# Tuning a nanobody against a Nocardioides DUF4440 protein

A tryptophan on a β-strand, with a second tryptophan and several valines for company, marks the site on our target, a DUF4440 domain-containing protein from Nocardioides. Every structure and binding outcome here is a computer prediction, with nothing measured at the bench.

Target: MGDDVAAMDALFAPGPATVRGDPSGLVVGHQQIHDFRVGRGGAPPRRVVDVHVQRLGPDAAVVVAVTARLQGGQGLQTQVWRRSDVHPGPAGWAVVAAHVS

Starting nanobody: QVQLQESGGGLVQAGGSLRLSCATSTHLNRGFTMAWFRQAPGKEREFVAVLRLAFDDTDYANSVKNRFTISRDNAKNTVYLQMNSLKPEDTAVYYCAAMPALVSRVRPEDVDNWGQGTQVTVSS

Backbone model:
């Protein structure tokens, strides 16, 4: 199993404009999001149990995900995804903004 | 656990076509991203095509763009890879792969479940 921090870093778009927030505050920049996760020791385990996606044209989508913790309880995330060419070959989508509750 | 079974491989002459099928043991819904990978002898397994069900989005490796098409039939719980204008370089074992619904990149390391593979051999 790979490092949880490395897996989460791979989801977020690189660069200084990517943002992540939760009730405790806002983190701006891919590097700052990485530093936040390292300082916290990774992310708590969660399962995505439901996903609602609204496309905003060919290159953008809003995702609302319902998550469940392994110990119980639920969370919600709203994520803005953008089509990205950050990795040649497996062209993909990346998170440019996320709010985690 | 999702079980995947590929079929449709075989021997074909260059310029020909094949359609691969990947039967899944569960309903294909927005909870999955499905992909095809391939592995030629002596090489690493490489990305071919992806169908992101949550985004209703498809994408392809540059080497197969405009020749291969990934699709699905939800009634049959089956994902397809239509391969046209085949070249000897397409010779490989082709693998169906299931991945989490929300994946940024499509890499072997991100696959939850692999099929057993089906051989495609393209002769000149």

Numbering runs sequentially along each chain, without an antibody scheme. At the start, the binder's CDR2 sets F55 against target V53, V63, W81 and W93, and D57 forms a salt bridge with target R83. In CDR3, L102 rests on target V51, V63 and W81, while S104 and R105 reach the helix around target A10.

Each step modifies the current lead and is compared with it. Changes carry forward only if the prediction improves.

1. Q: Does L102→Q/V103→K damage the interface? A: Yes, predicted binding suffers badly. Binder L102 loses its hydrophobic seat on target V51, V63 and W81, while V103 only grazes W81 to begin with. The variant has no reliable placement, perhaps because this starting arrangement cannot accommodate two polar side chains there.

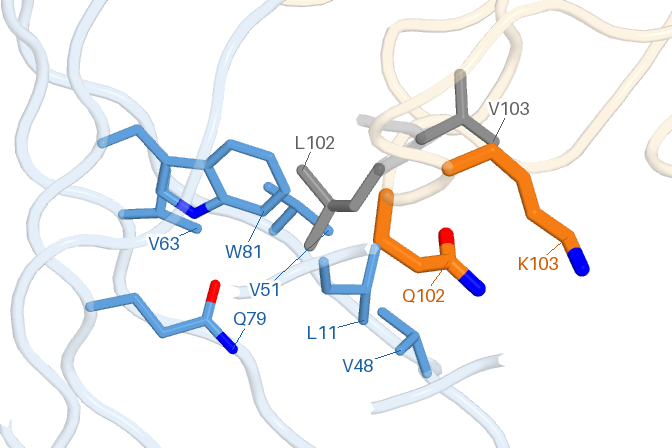
L102→Q/V103→K near target V51, V63 and W81, with old side chains in gray, new ones in orange and target residues in blue. Each close-up shows one of several predicted models, with close polar atoms joined by dashes; the discussion ignores those that don't recur across predictions.

2. Q: How does G31→I/F55→L/R105→A/R107→E affect affinity? A: Predicted affinity falls sharply, and the binder finds no settled position. Binder G31 and R107 have no steady partners in the lead. The likelier costs are the F55 ring, which spans both target tryptophans, and R105, which lies against target A10 and H87.

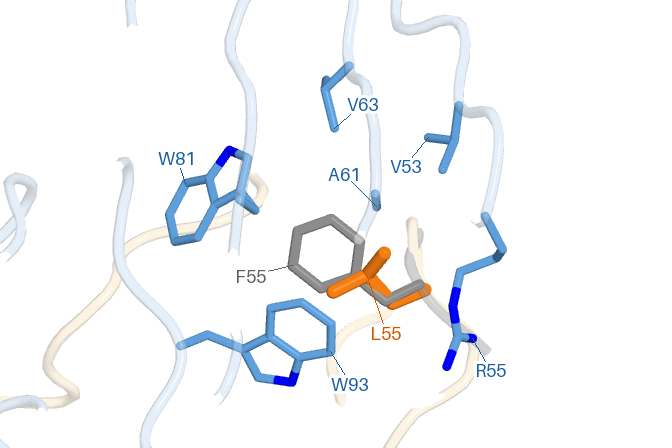
F55→L beside target V53, V63, W81 and W93.

3. Q: How would you characterise P100→N/V103→K? A: Favourable: modelled binding improves, and this becomes the current lead. Binder N100 meets target V48, where proline has no steady contact, and K103 brushes target L11 as well as W81. The binder shifts, so L102 trades target V51 for V48, F55 leaves target V63, and R52 gains target W81. Removing proline may let CDR3 settle differently, though neither change is tested alone.

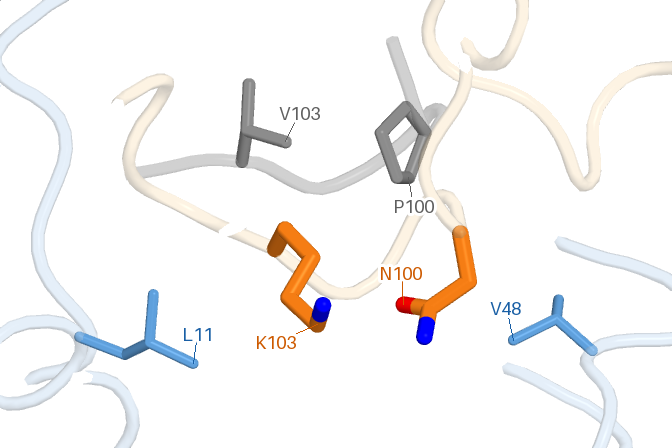
P100→N/V103→K with target L11 and V48.

4. Q: Is G31→A/S104→L a downgrade from the current lead? A: Yes, a predicted downgrade. Binder A31 sits more firmly on target V48 than glycine does, and L104 adds target L11 and V95 to serine's contacts with W81, W93 and A94. However, leucine cannot keep serine's hydrogen bond to the L11 backbone. Binder R52 also loses target W81, and R107 its bond to target A7, so the losses may outweigh the extra packing.

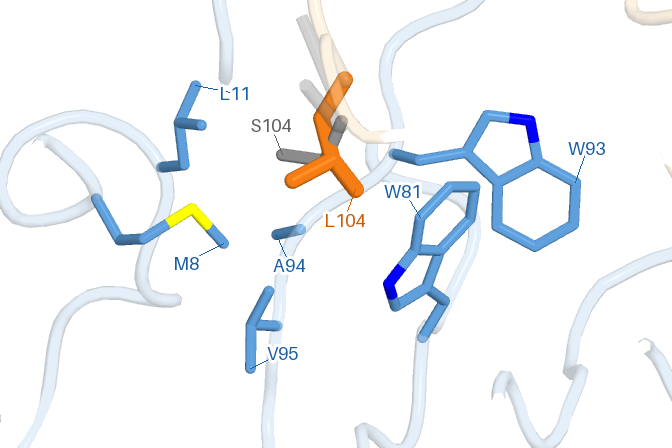
S104→L among target L11, W81, W93 and V95.

5. Q: Does K103→V/R107→E harm binding? A: Yes, it likely suffers severely, with no dependable complex emerging. Binder K103 only brushes the target, but R107 hydrogen-bonds to the backbone of target A7. Glutamate reverses the charge and cannot donate a hydrogen bond to a carbonyl, which may explain the loss.

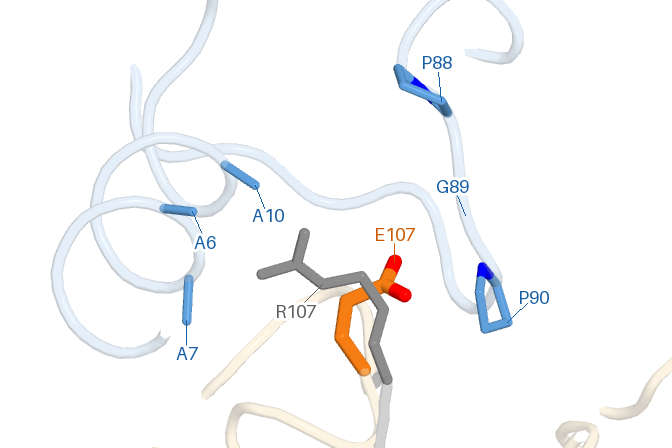
R107→E near target A7, A10 and P90.

6. Q: What does N100→S/A101→V do to affinity? A: Expected affinity drops steeply, and the binder's placement becomes uncertain. Binder N100 leans on target V48, and A101 just reaches target V51 and W81. Serine may be too short or branched valine too crowded, but these light contacts do little to explain so large a fall.

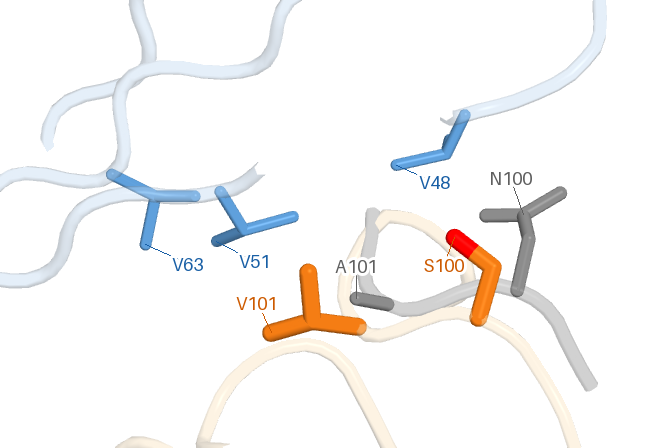
N100→S/A101→V beside target V48, V51 and V63.

7. Q: What is the verdict on A101→W/R105→M? A: Strongly unfavourable in the prediction, with no convincing fit. Binder R105 hydrogen-bonds to the backbone of target A10 and P88 while lying against L11. Methionine offers a long greasy chain but lacks arginine's hydrogen-bond donors. Tryptophan also brings a large ring to binder position 101, near target V51 and W81, where room may be short.

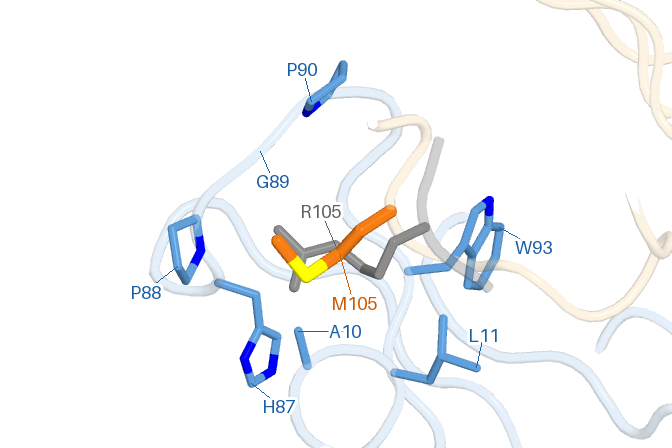
R105→M near target A10, L11 and P88.

8. Q: Should G31→P/D57→E count as a downgrade? A: Yes, a large one in the model, which cannot place the binder with confidence. Binder D57 forms salt bridges with target R55 and R83, and glutamate keeps the charge but extends its reach. Proline stiffens CDR1 where G31 skims target V48 and V51. Either could upset the geometry.

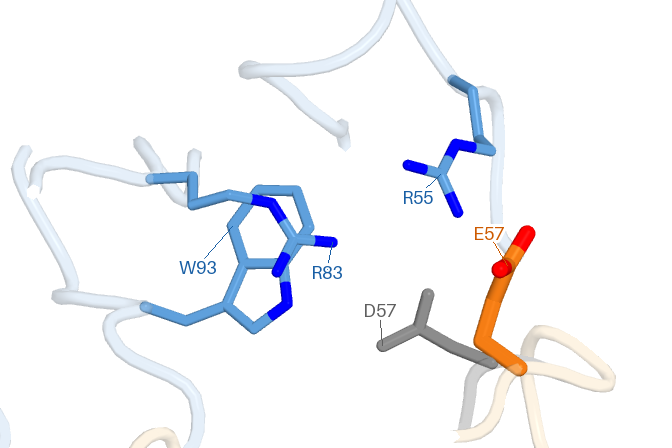
D57→E with target R55, R83 and W93.

9. Q: Does G31→L/R52→K/F55→Y/D110→A weaken the interface? A: Yes, binding is predicted to suffer heavily, and no clear arrangement survives. Binder R52 and F55 both lie against target W81 and W93. Lysine lacks arginine's flat, stackable tip, and tyrosine adds a hydroxyl to a largely greasy contact. Binder G31 and D110 touch only lightly, but any of the four changes could contribute.

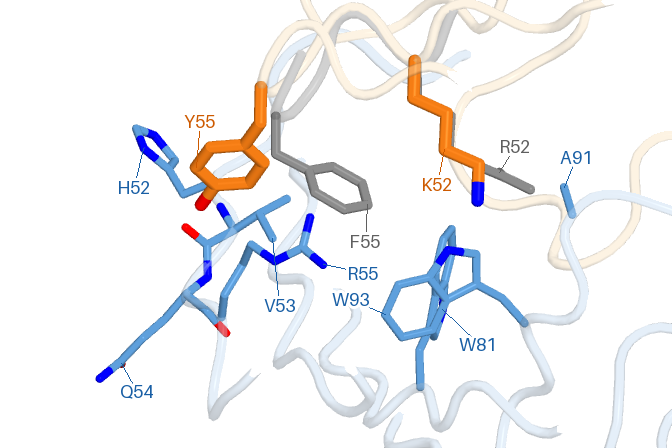
R52→K/F55→Y near target V53, R55, W81 and W93.

10. Q: What effect does L102→F/R105→A have on affinity? A: Computed affinity decreases greatly. Binder F102 keeps leucine's contact with target A65 but leaves V48 for Q77 and Q79. A105 makes no steady contact, giving up arginine's bonds to target A10 and P88. The binder moves, and its R30 loses a salt bridge with target D50 and a bond to the V51 backbone. The new ring apparently cannot make up for these polar anchors.

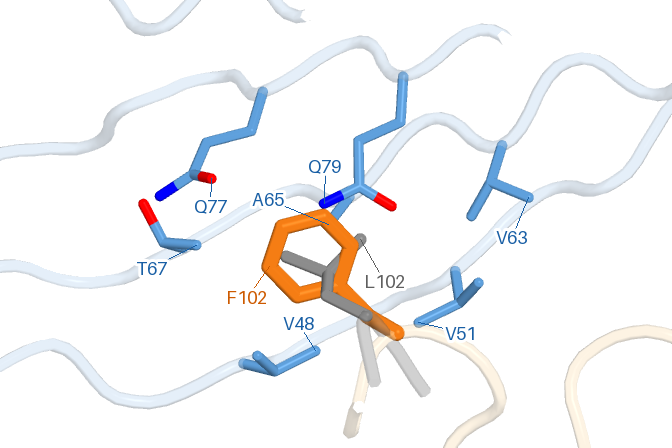
L102→F among target V48, A65, Q77 and Q79.

11. Q: How does F55→V/D57→A/L102→E/R107→K fare? A: Very unfavourably: modelled binding suffers, and the complex is left unresolved. The binder loses the F55 ring from the target tryptophans and the D57 charge from target R55 and R83. Glutamate brings a charge to L102's nonpolar spot by target V48 and A65, and lysine may not reproduce R107's bond to target A7. No single culprit stands out.

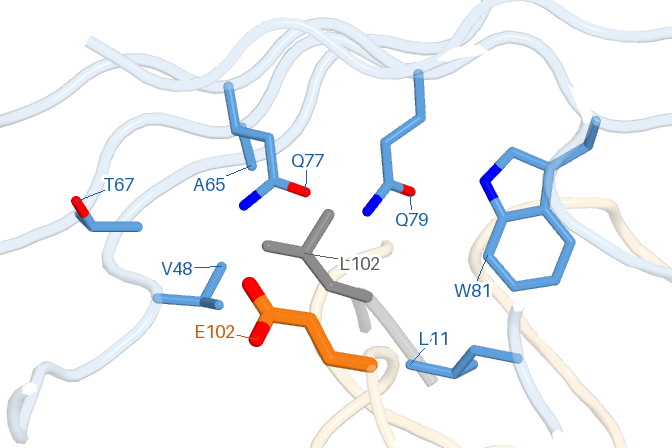
L102→E near target V48, A65, Q77 and Q79.

12. Q: Is G31→A/F55→T/L102→Q/S104→L a downgrade? A: No, a predicted upgrade, and it becomes the current lead. The binder shifts, with T55 keeping only target V53 of phenylalanine's partners. L104 gives up serine's bond to target L11 and covers V63, W81 and W93, much of the patch F55 occupies at the start. Q102 stays on target A65 and gains a hydrogen bond to Q77, while A31 settles on target V48 and V49. Binder R30 gains a bond to target H52, though D57 loses target R83.

All but F55→T appear in the losing steps 1 or 4, so context matters. Plausibly, a smaller residue at binder position 55 makes room for L104, but no variant isolates that idea.

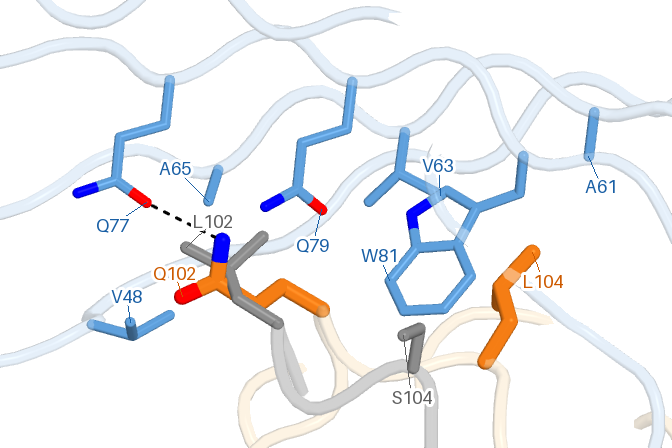
L102→Q/S104→L with target V63, A65, Q77 and W81.

13. Q: Does Q102→L/K103→V/L104→G/R107→E hurt the interface? A: Yes, binding likely suffers greatly, and no trustworthy placement remains. Glycine removes binder L104's side chain from target V63, W81 and W93, with no F55 to compensate. Leucine cannot make Q102's bond to target Q77. Binder K103's contact with target L11 and R107's bond to the target A91 backbone are also at stake.

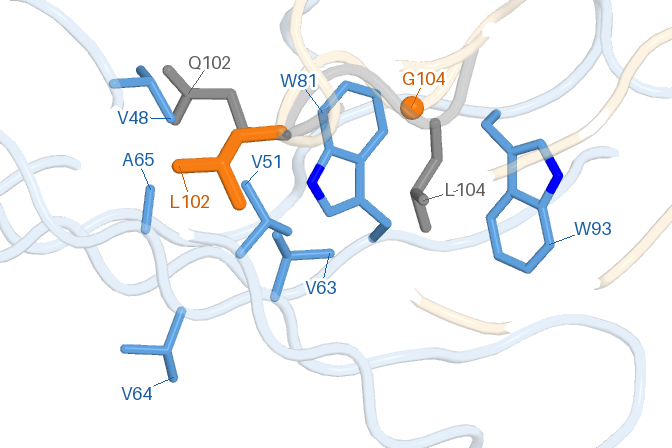
Q102→L/L104→G near target V63, A65, W81 and W93.

14. Q: How does affinity respond to R52→M/R105→F? A: It is predicted to plunge, with no firm docking position. Binder R52 now only skims target P90 and W93, whereas R105 bonds to the target A10 backbone and lies along L11, A91 and W93. Phenylalanine could supply packing but not that bond, making it the likelier problem.

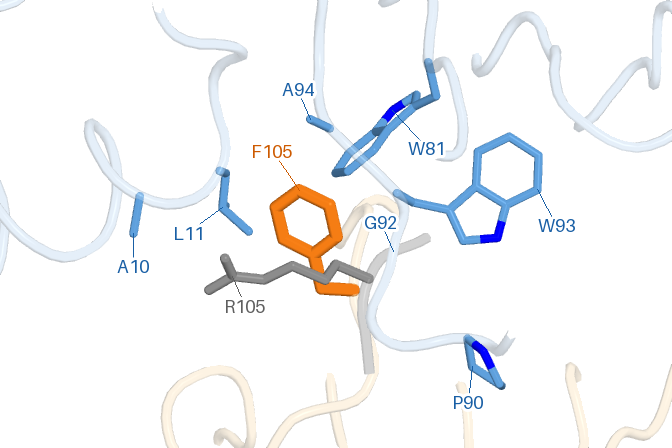
R105→F beside target A10, L11 and W93.

15. Q: How would you describe the effect of R30→E/T55→N/L104→Y/V106→I? A: Highly unfavourable for computed binding, with no credible complex. Binder R30 pairs with target D50, so glutamate puts like charges together. Tyrosine may overfill L104's place among the target tryptophans. The subtler changes affect T55, on target V53, and V106, whose backbone bonds to target P90.

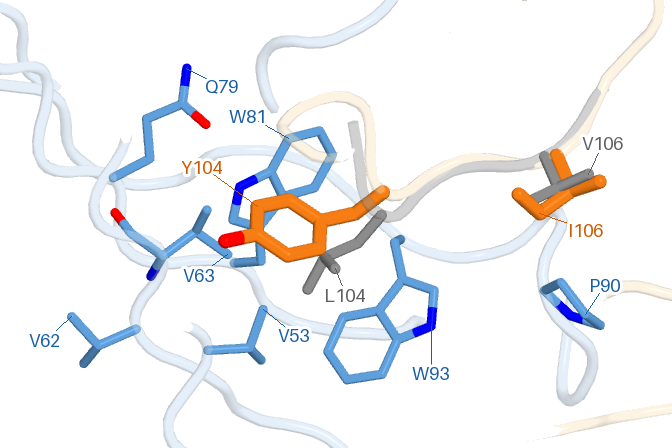
L104→Y/V106→I near target V63, W81, P90 and W93.

16. Q: Is R30→K/R52→K/R105→H/R107→A a downgrade from the current lead? A: Yes, a major predicted downgrade, leaving the binding arrangement unclear. Binder R30 engages target D50, V51 and H52 together, which lysine may struggle to match. Histidine is shorter than R105, which reaches the target A10 backbone, and alanine drops the R107 side chain beside target A91. Binder R52 has little direct contact to lose.

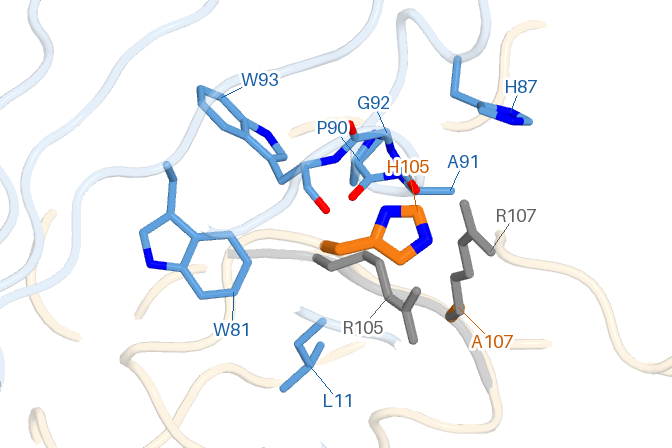
R105→H/R107→A near target L11, P90, A91 and W93.

The best design overall comes from step 12 and carries G31→A/F55→T/P100→N/L102→Q/V103→K/S104→L. Its predicted binding is far better than the start's, although the modelled interface is only moderately certain.

Final nanobody: QVQLQESGGGLVQAGGSLRLSCATSTHLNRAFTMAWFRQAPGKEREFVAVLRLATDDTDYANSVKNRFTISRDNAKNTVYLQMNSLKPEDTAVYYCAAMNAQKLRVRPEDVDNWGQGTQVTVSS

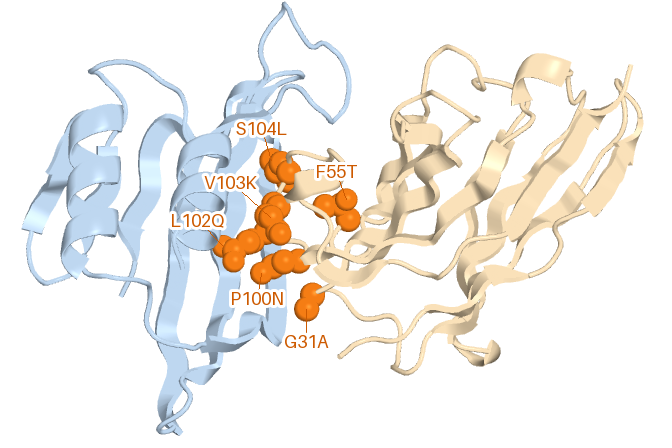
The final complex, with the target in pale blue, the binder in pale orange and side chains that differ from the start as orange spheres.

So what does this target want? The predictions favor a hydrophobic side chain over target V63, W81 and W93. Binder F55 supplies it at first, and L104 does so in the final design, alongside a small T55 on target V53. Nearby, binder A31, N100 and A101 cover the target's V48, V49 and V51 with compact side chains.

Around that core, the predictions favor well-placed polar groups: binder R30 at target D50, Q102 at target Q77, and R105 and R107 at the backbone of target A10 and A91. Binder K103 rests on target L11, while F47, D59 and V106 hold target P90.

They argue against replacing the binder's arginines at 30, 52, 105 and 107, adding acid at 30, 102 or 107, or putting bulky residues at 31 and 101. Those changes are only ever tested alongside others, so the blame is shared. Positions 55, 102 and 104 are best considered together, since the same residue can be part of a predicted loss in one setting and a gain in another.